User: A phenylalanine on a helix stands out at this site on a PRD domain-containing protein from Sebaldella. Here are the target and an antibody Fv, numbered sequentially along each chain.

Target: MEQNFLEDVRQHLGLSEADFSKYTENAAEVEKILEENNVIFTYEFKLVFYSHIVSFCQRLEAKEKLNVTNSGFEEEVSKEAYGISSKIITMLSEKYGTEADDLEIILAAIQIQLALEFQNQ

Starting Fv: VH: EVQLVQSGAEVKKPGESLKISCKGSGYNFPANIMSWVRQMPGKGLEWMGFIDIHDSKINYAPSFQGQVTISADKSISTAYLQWSSLKASDTAMYYCAREEPTEITLIMDSWGQGTLVTVSS VL: DIQMTQSPSSLSASVGDRVTITCRASQSIRRRLAWYQQKPGKAPKLLIYAASILYSGVPSRFSGSGSGTDFTLTISSLQPEDFATYYCQQARKLPYTFGQGTKVEIK

The two are predicted to dock like this:
């Protein structure tokens, strides 16, 4: 994971270097899963995705859940994208002693689905 | 402020070449996608294709494949639409539009002012 | 290619009227539909994406609904600045395709 990219994620989230450093290993583990599954983001998609991942880790630390309606989002996600997202969300949730939340899996899967569609066009 | 500024109106004859431009500012131009949209006089909107500026990958609509060339120059934040030999049927307004990723989809959220191309026999 | 068919092609309405425009896709586009407004001599403006999500800065009198093949744009109380041509656009598959447009005119 390039240092310039990680700095862009940190600044996008408005986090101090100390607060952000807690997530760099998590980001590296997520990157490995994406590489193993041939998910390739453009730079701006990648920035959005990892900002979401760090925000998700913060929710896990705080034991908070998203307050978002789930209407229609399942329709946007293939089984492939859902499966890749499930691996990521389960891995991160287990690090924080929490069960994987279906809404979190779906939301990350939408971004993975966009990446897969973009690279196959 | 995101701005897309297009080159000025053109009056051409059939068989002439033309290259029109779209200069982006106020955002990370190299990380974005740029679309081109045609509007023939009194008609609706037609998507022509887009360029992923980061890697220079181009997707053309089938009816425009081989009819135009889409390109970009990252160093001056400019996208181009080019004809090697204009036809009278190329008379139209041409818009550039930035595609911005959301968590759910890509959107064409910012549009240039348009370039009117008139090709008269 | 996915064909997008709008209805009606034009309509006349008065300020304060409720206006409904429909858009039909030739195959399922799930919720990947956008609505645009275009005034004469101007570029299109994005109103709604993902069938029902209002773009930032768009007045709340605009709303969208539908999924699959049938979609609706509604203006709950037409304002003078809403007289324009409206386009739907599918973003499910390349090439992106637009409906033919619906012109909303003052009565």
């Amino acid at each position: 994971m390039e240092q310039n990219f990680l700095e862009d994620v940190r600044q996008h989230l408005g986090l101090s270097e100390a607060d952000f450093s807690k997530y760099t290993e998590n980001a590296a583990e997520v990157e490995k899963i994406l590489e193993e599954n041939n998910v390739i983001f453009t730079y701006e998609f990648k920035l959005v995705f990892y900002s979401h991942i760090v925000s998700f880790c913060q929710r896990l630390e705080a034991k908070e859940k998203l307050n978002v309606t789930n209407s229609g989002f399942e329709e946007e996600v293939s089984k492939e994208a859902y499966g890749i997202s499930s691996k990521i969300i389960t891995m991160l949730s287990e690090k924080y002693g929490t069960e994987a939340d279906d809404l979190e899996i779906i939301l990350a899967a939408i971004q993975i689905q966009l990446a897969l569609e973009f690279q196959n066009q | 402020e995101v701005q897309l500024v297009q080159s000025g109106a053109e009056v051409k004859k059939p068989g002439e070449s033309l290259k029109i431009s779209c200069k982006g500012s106020g955002y990370n131009f190299p990380a974005n996608i740029m679309s081109w949209v045609r509007q023939m006089p009194g008609k609706g909107l037609e998507w022509m294709g887009f360029i992923d500026i980061h890697d220079s990958k181009i997707n053309y609509a089938p009816s425009f494949q081989g009819q135009v060339t889409i390109s970009a120059d990252k160093s001056i934040s400019t996208a181009y639409l080019q004809w090697s030999s204009l036809k009278a049927s190329d008379t139209a307004m041409y818009y550039c539009a930035r595609e911005e990723p959301t968590e759910i989809t890509l959107i064409m959220d910012s549009w240039g002012q348009g370039t009117l191309v008139t090709v008269s026999s | 290619d996915i064909q997008m068919t709008q209805s009606p092609s034009s309509l006349s309405a008065s300020v304060g009227d409720r206006v409904t425009i429909t858009c039909r896709a030739s195959q399922s586009i799930r919720r990947r539909l956008a609505w645009y407004q275009q005034k004469p001599g101007k570029a299109p403006k994005l109103l709604i994406y993902a069938a029902s999500i209002l773009y930032s800065g768009v007045p709340s009198r605009f709303s969208g609904s539908g999924s699959g093949t049938d979609f609706t744009l509604t203006i709950s109380s037409l304002q003078p600045e809403d007289f324009a041509t409206y386009y739907c656009q599918q973003a499910r598959k390349l090439p992106y395709t637009f409906g033919q447009g619906t012109k909303v005119e003052i009565k």

Model: That is target Phe118, initially touching VH Phe50. All structures and binding outcomes here are computed, not measured.

User: Would a design that mutates VL arginine 30 to tyrosine bind the target more or less tightly than the starting Fv?

Model: More tightly, by prediction. Tyrosine keeps arginine's contact with target Glu76 but gives up its salt bridge to Glu117. VL Arg32 also loses its Glu117 bridge but hydrogen-bonds to the target's Ile110 backbone, while VL Tyr96 reaches Phe118. Improved fit may outweigh the lost charge pairs. This becomes the parent sequence for further designs.

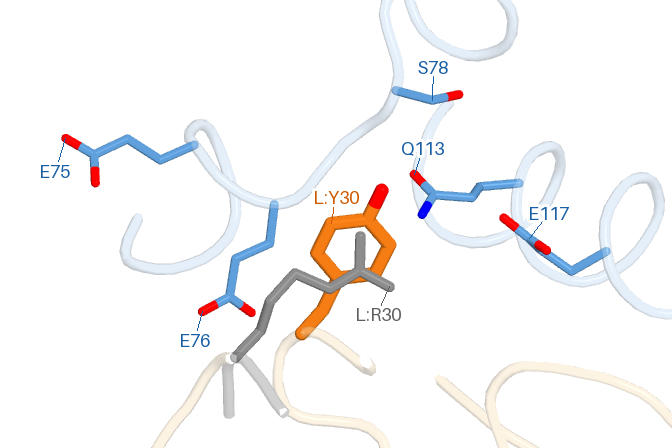
VL arginine 30 to tyrosine near target Glu76, Gln113 and Glu117, with old side chain gray, new orange and target blue. These views use one predicted model apiece and draw its polar contacts as dashes; the text goes by what most predictions agree on, which may be fewer bonds.

User: True or false: VH asparagine 32 to glycine costs binding.

Model: False; predicted binding improves. Asparagine rests against target Glu44, which glycine only grazes. VH Phe50 gains target Thr42 and VL Tyr30 hydrogen-bonds to Gln113, though VH Glu103 loses a backbone bond to Gln111. Less bulk may let the Fv settle. Glycine stays.

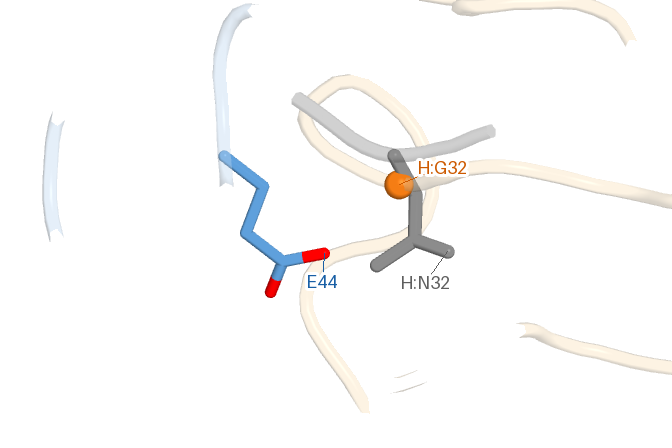
VH asparagine 32 to glycine beside target Glu44.

User: Consider VL leucine 94 to arginine with VL tyrosine 96 to serine. Do they raise, lower or preserve binding?

Model: They preserve it in the prediction. Arginine's long chain keeps leucine's contacts with target Phe118 and Gln121, while serine loses tyrosine's with Phe118. VH Ile104 newly meeting target Ile110 may compensate. The parent sequence stands.

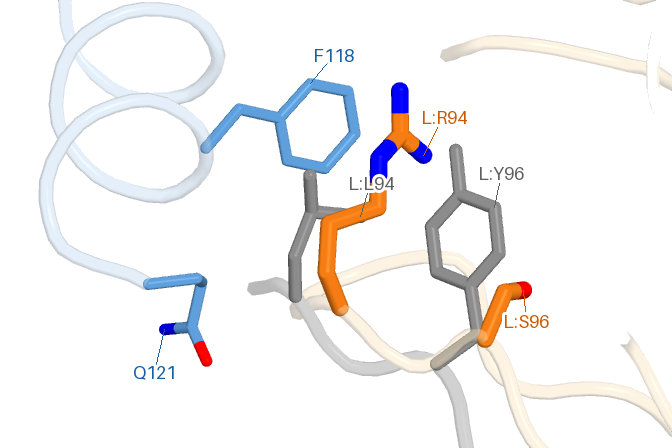
VL leucine 94 to arginine and tyrosine 96 to serine near target Phe118 and Gln121.

User: Is a design with VH aspartate 52 to leucine and VL arginine 92 to tryptophan a stronger binder?

Model: No, it is predicted to be weaker. Leucine touches target Thr42 and Glu44 but cannot make aspartate's hydrogen bond to the Tyr43 backbone. Tryptophan forfeits arginine's salt bridge to target Glu117, and the Fv shifts. Either polar loss could matter, and neither mutation is kept.

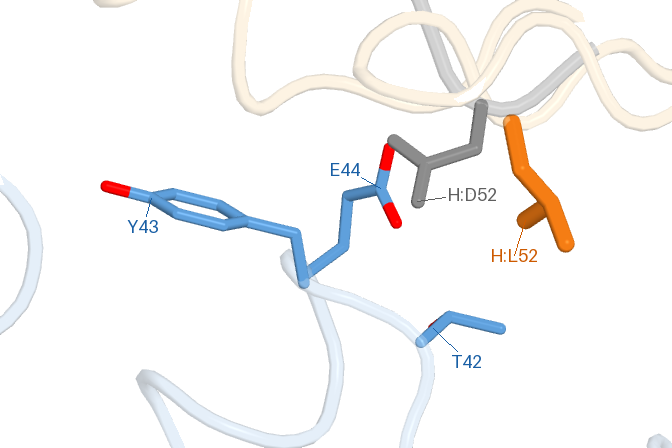
VH aspartate 52 to leucine near target Thr42, Tyr43 and Glu44.

User: Suppose VH leucine 106 to isoleucine and VL arginine 31 to isoleucine were present. Would the binder be poorer?

Model: Yes, poorer as modelled. VH Ile106 keeps target Phe118 but trades Phe45 for Leu114. VL Ile31 loses arginine's hold on target Asn70, Phe73 and Glu76, plausibly for lack of reach and polarity. The effects are inseparable, and both are dropped.

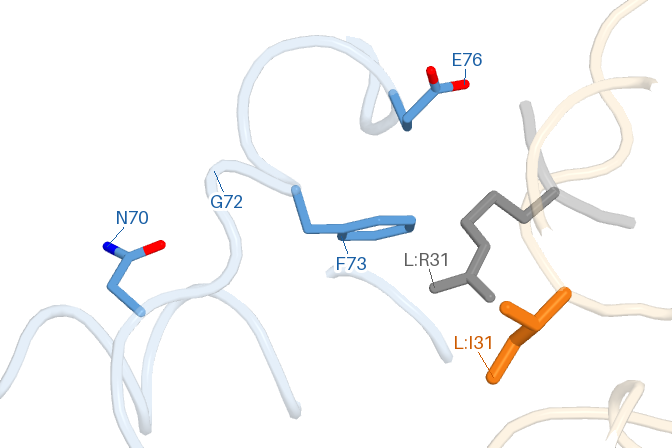
VL arginine 31 to isoleucine near target Asn70, Phe73 and Glu76.

User: Could VH alanine 31 to leucine weaken the interaction?

Model: Unlikely; it is expected to strengthen it. Both touch target Tyr43, but leucine probably covers more of the ring. VH Glu103 also regains its bond to target Gln111, and VH Ile104 meets Ile110. Leucine joins the parent sequence.

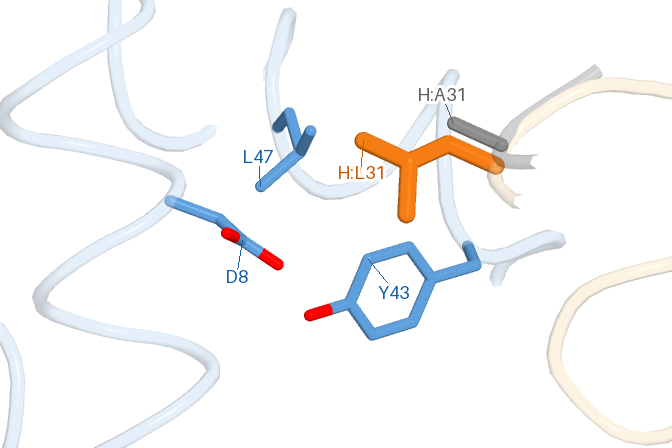
VH alanine 31 to leucine near target Tyr43 and Leu47.

User: Would a design with VH histidine 54 to glutamate and VH isoleucine 104 to valine bind better or worse?

Model: Far worse, by prediction. Glutamate swaps histidine's packing against target Tyr43 for a bond to its backbone, displacing, it seems, the one from VH Asp52, and the Fv moves. Valine retains target Phe73 and Ile110, so glutamate is the likelier cause. Both are discarded.

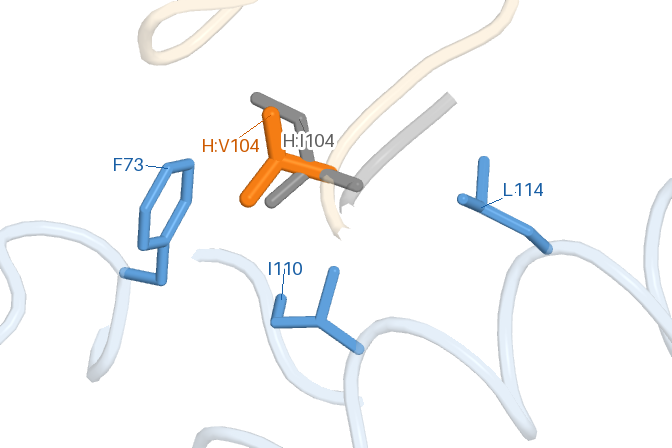
VH isoleucine 104 to valine near target Phe73 and Ile110.

User: True or false: VH glycine 32 to serine with VH isoleucine 104 to leucine costs binding.

Model: False; predicted binding holds. Serine, like glycine, just brushes target Glu44, and leucine keeps isoleucine's contacts with Phe73 and Ile110. These conservative swaps seem tolerated, although VH Glu103 loses its bond to target Gln111. The parent sequence is unchanged.

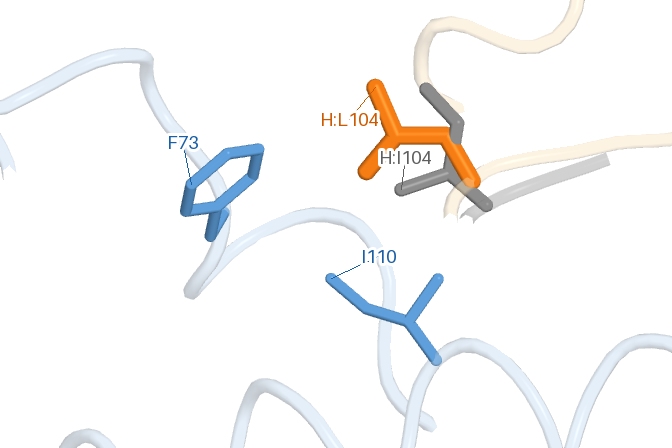
VH isoleucine 104 to leucine beside target Phe73 and Ile110.

User: Consider VH isoleucine 33 to leucine with VH leucine 106 to tyrosine. What happens to binding?

Model: It rises in the prediction. VH residue 33 touches target Thr42 either way. Tyrosine keeps leucine's contacts with target Phe45 and Phe118, and adds hydrogen bonds to Thr42 and the Phe45 backbone. A hydroxyl-bearing ring plausibly suits this partly polar pocket, though neither mutation is isolated. Both carry forward.

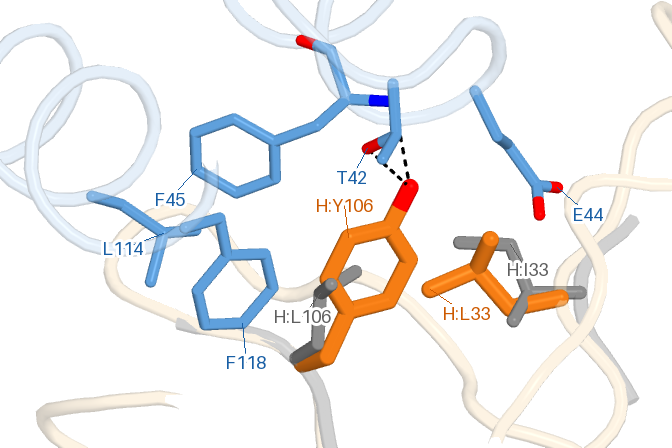
VH leucine 106 to tyrosine and isoleucine 33 to leucine near target Thr42, Phe45 and Phe118.

User: Does VH histidine 54 to glutamate alone give a stronger binder?

Model: No, it is predicted to be much weaker. Both residues lie against target Tyr43, so contacts do not explain it. Losing the ring, or adding negative charge near target Glu44, might. Histidine stays.

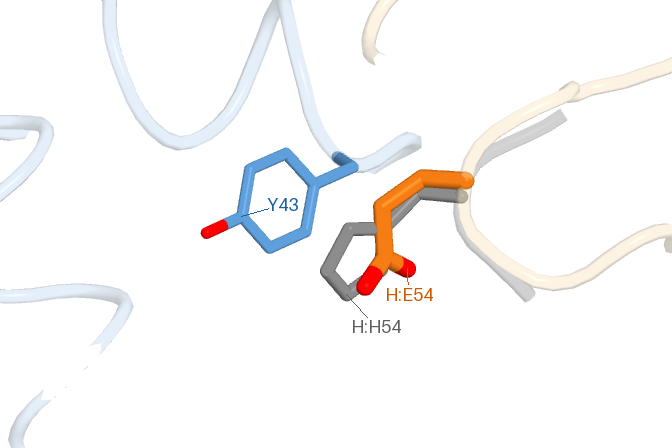
VH histidine 54 to glutamate beside target Tyr43.

User: Suppose VH phenylalanine 50 to glutamate were present. Would the binder be poorer?

Model: Yes, far poorer as modelled. Contact with target Phe118 disappears, as does the bond from VH Asp52 to the Tyr43 backbone. A charge probably suits this aromatic cluster badly, and it is dropped.

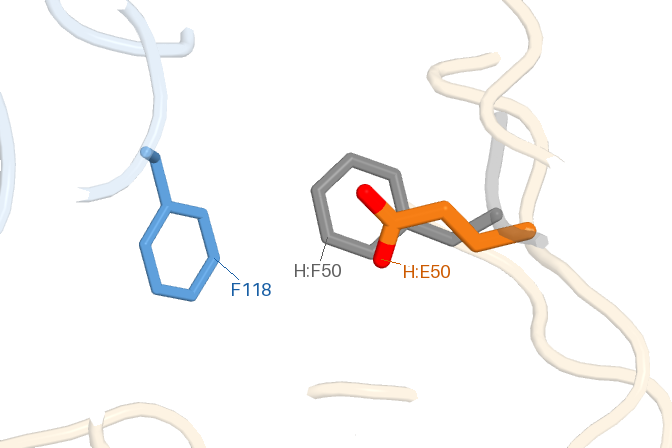
VH phenylalanine 50 to glutamate near target Phe118.

User: Could VH aspartate 52 to asparagine weaken the interaction?

Model: Yes, the predicted weakening is large. Despite its similar shape, asparagine loses the bond to the target's Tyr43 backbone and only skims Thr42. VH Leu33 and Tyr106 also lose packing there. A carboxylate may be the better acceptor, so aspartate remains.

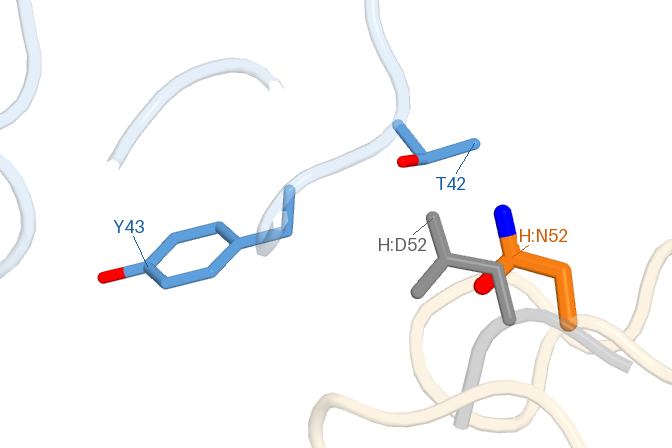
VH aspartate 52 to asparagine near target Thr42 and Tyr43.

User: Would a design with VH aspartate 55 to valine bind better or worse?

Model: Worse, by prediction. Neither residue touches the target consistently, so contacts offer no explanation. Aspartate may support its loop's shape, and it stays.

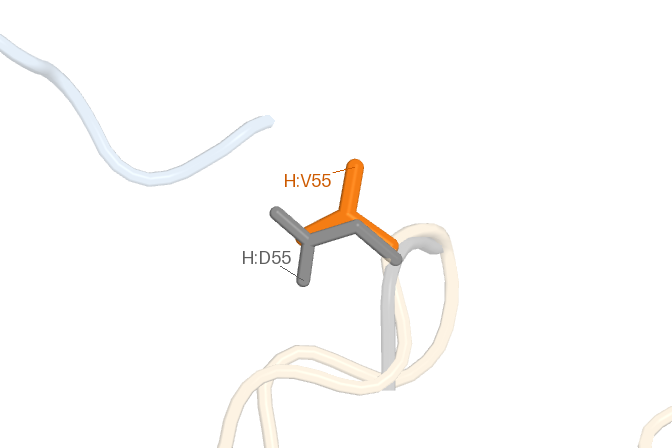
VH aspartate 55 to valine, with no target residue close enough to draw.

User: True or false: VL alanine 91 to tyrosine costs binding.

Model: True; the predicted loss is large. Alanine lightly touches target Leu114 and Phe118, whereas tyrosine finds no lasting contact. VH contacts with target Thr42 and Tyr43 break too, despite new salt bridges elsewhere. The ring probably lacks room, so alanine remains.

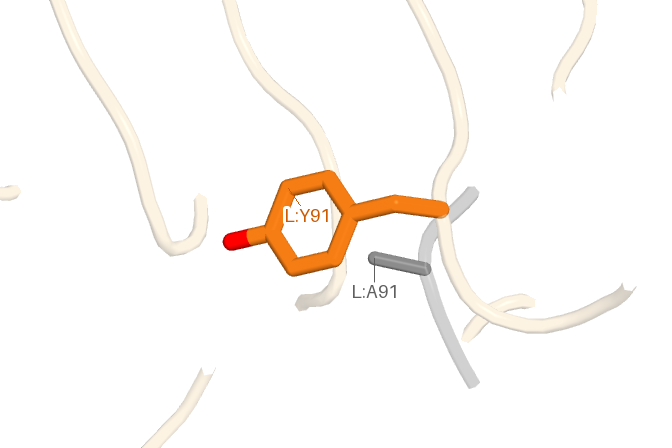
VL alanine 91 to tyrosine, with no target residue close enough to draw.

User: Consider VH aspartate 55 to valine with VH isoleucine 104 to leucine. Where does binding go?

Model: Down, in the prediction. VH residue 55 still makes no contact, leucine trades target Phe73 for Ile110, and VH Asp52 loses its Tyr43 bond. Valine alone also falls short, so it may account for this. Neither is kept.

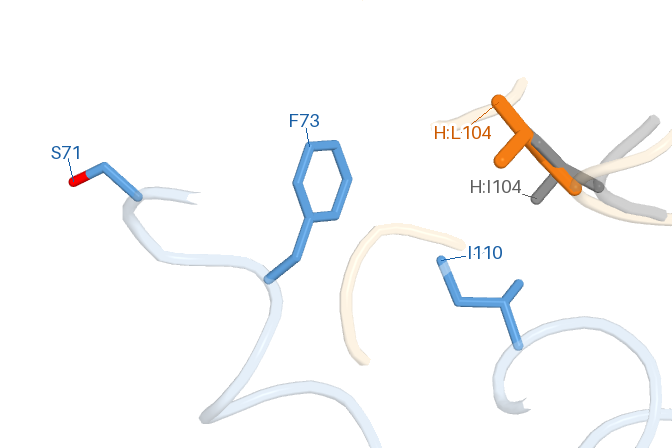
VH isoleucine 104 to leucine near target Phe73 and Ile110.

User: Does VH histidine 54 to glutamate with VH tyrosine 106 to leucine give a stronger binder?

Model: No, far weaker as modelled. Glutamate loses target Tyr43, and leucine keeps only Phe118, without tyrosine's hydrogen bonds. Glutamate alone is already very costly, so leucine's share is unclear. The parent sequence holds.

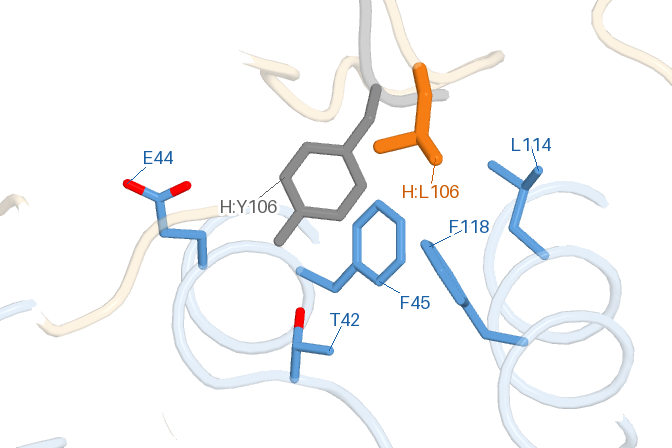
VH tyrosine 106 to leucine near target Thr42, Phe45 and Phe118.

User: Suppose VH phenylalanine 50 to tyrosine were present. Would the binder be poorer?

Model: Yes, it is expected to be poorer. The ring still meets target Phe118, but VH Tyr106 no longer does. The added hydroxyl may crowd the cluster, so phenylalanine stays.

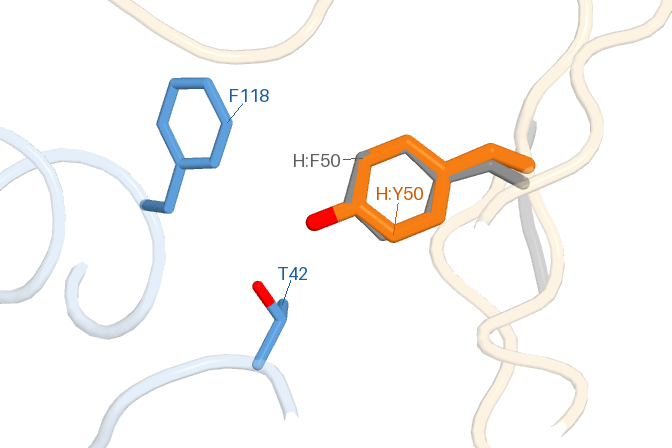
VH phenylalanine 50 to tyrosine near target Thr42 and Phe118.

User: Which design is best overall, and what does this target want?

Model: The best carries VH Leu31, Gly32, Leu33 and Tyr106 with VL Tyr30, and is predicted to bind far better than the start.

Final Fv: VH: EVQLVQSGAEVKKPGESLKISCKGSGYNFPLGLMSWVRQMPGKGLEWMGFIDIHDSKINYAPSFQGQVTISADKSISTAYLQWSSLKASDTAMYYCAREEPTEITYIMDSWGQGTLVTVSS VL: DIQMTQSPSSLSASVGDRVTITCRASQSIYRRLAWYQQKPGKAPKLLIYAASILYSGVPSRFSGSGSGTDFTLTISSLQPEDFATYYCQQARKLPYTFGQGTKVEIK

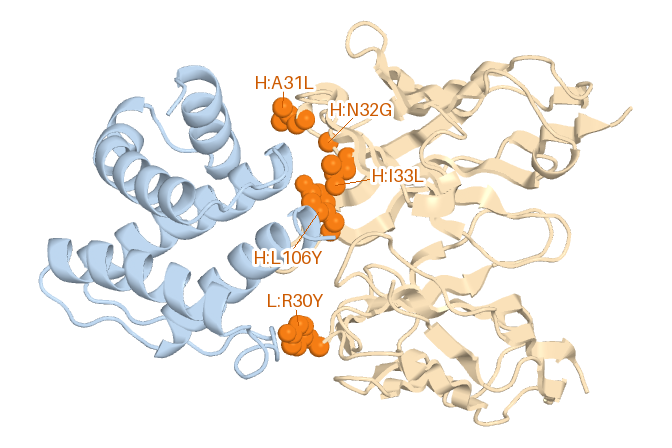
The final complex, with target pale blue, binder pale orange and side chains differing from the start as orange spheres.

The predictions favor surrounding target Phe118 with rings and nonpolar groups, especially VH Phe50, with VH Tyr106 also bonding to Thr42 and the Phe45 backbone. Target Tyr43 prefers VH Leu31 and His54 against it and VH Asp52 at its backbone. A small VH residue 32 suits target Glu44. On the other flank, VH Ile104 and VL Arg31 meet target Phe73, VL Tyr30 lies against Glu76, and VL Arg92 pairs with Glu117.

They disfavor glutamate at VH 50 or 54, a hydroxyl at VH 50, bulk at VL 91, and replacing VH Asp52 or Asp55, even though the latter makes no direct contact.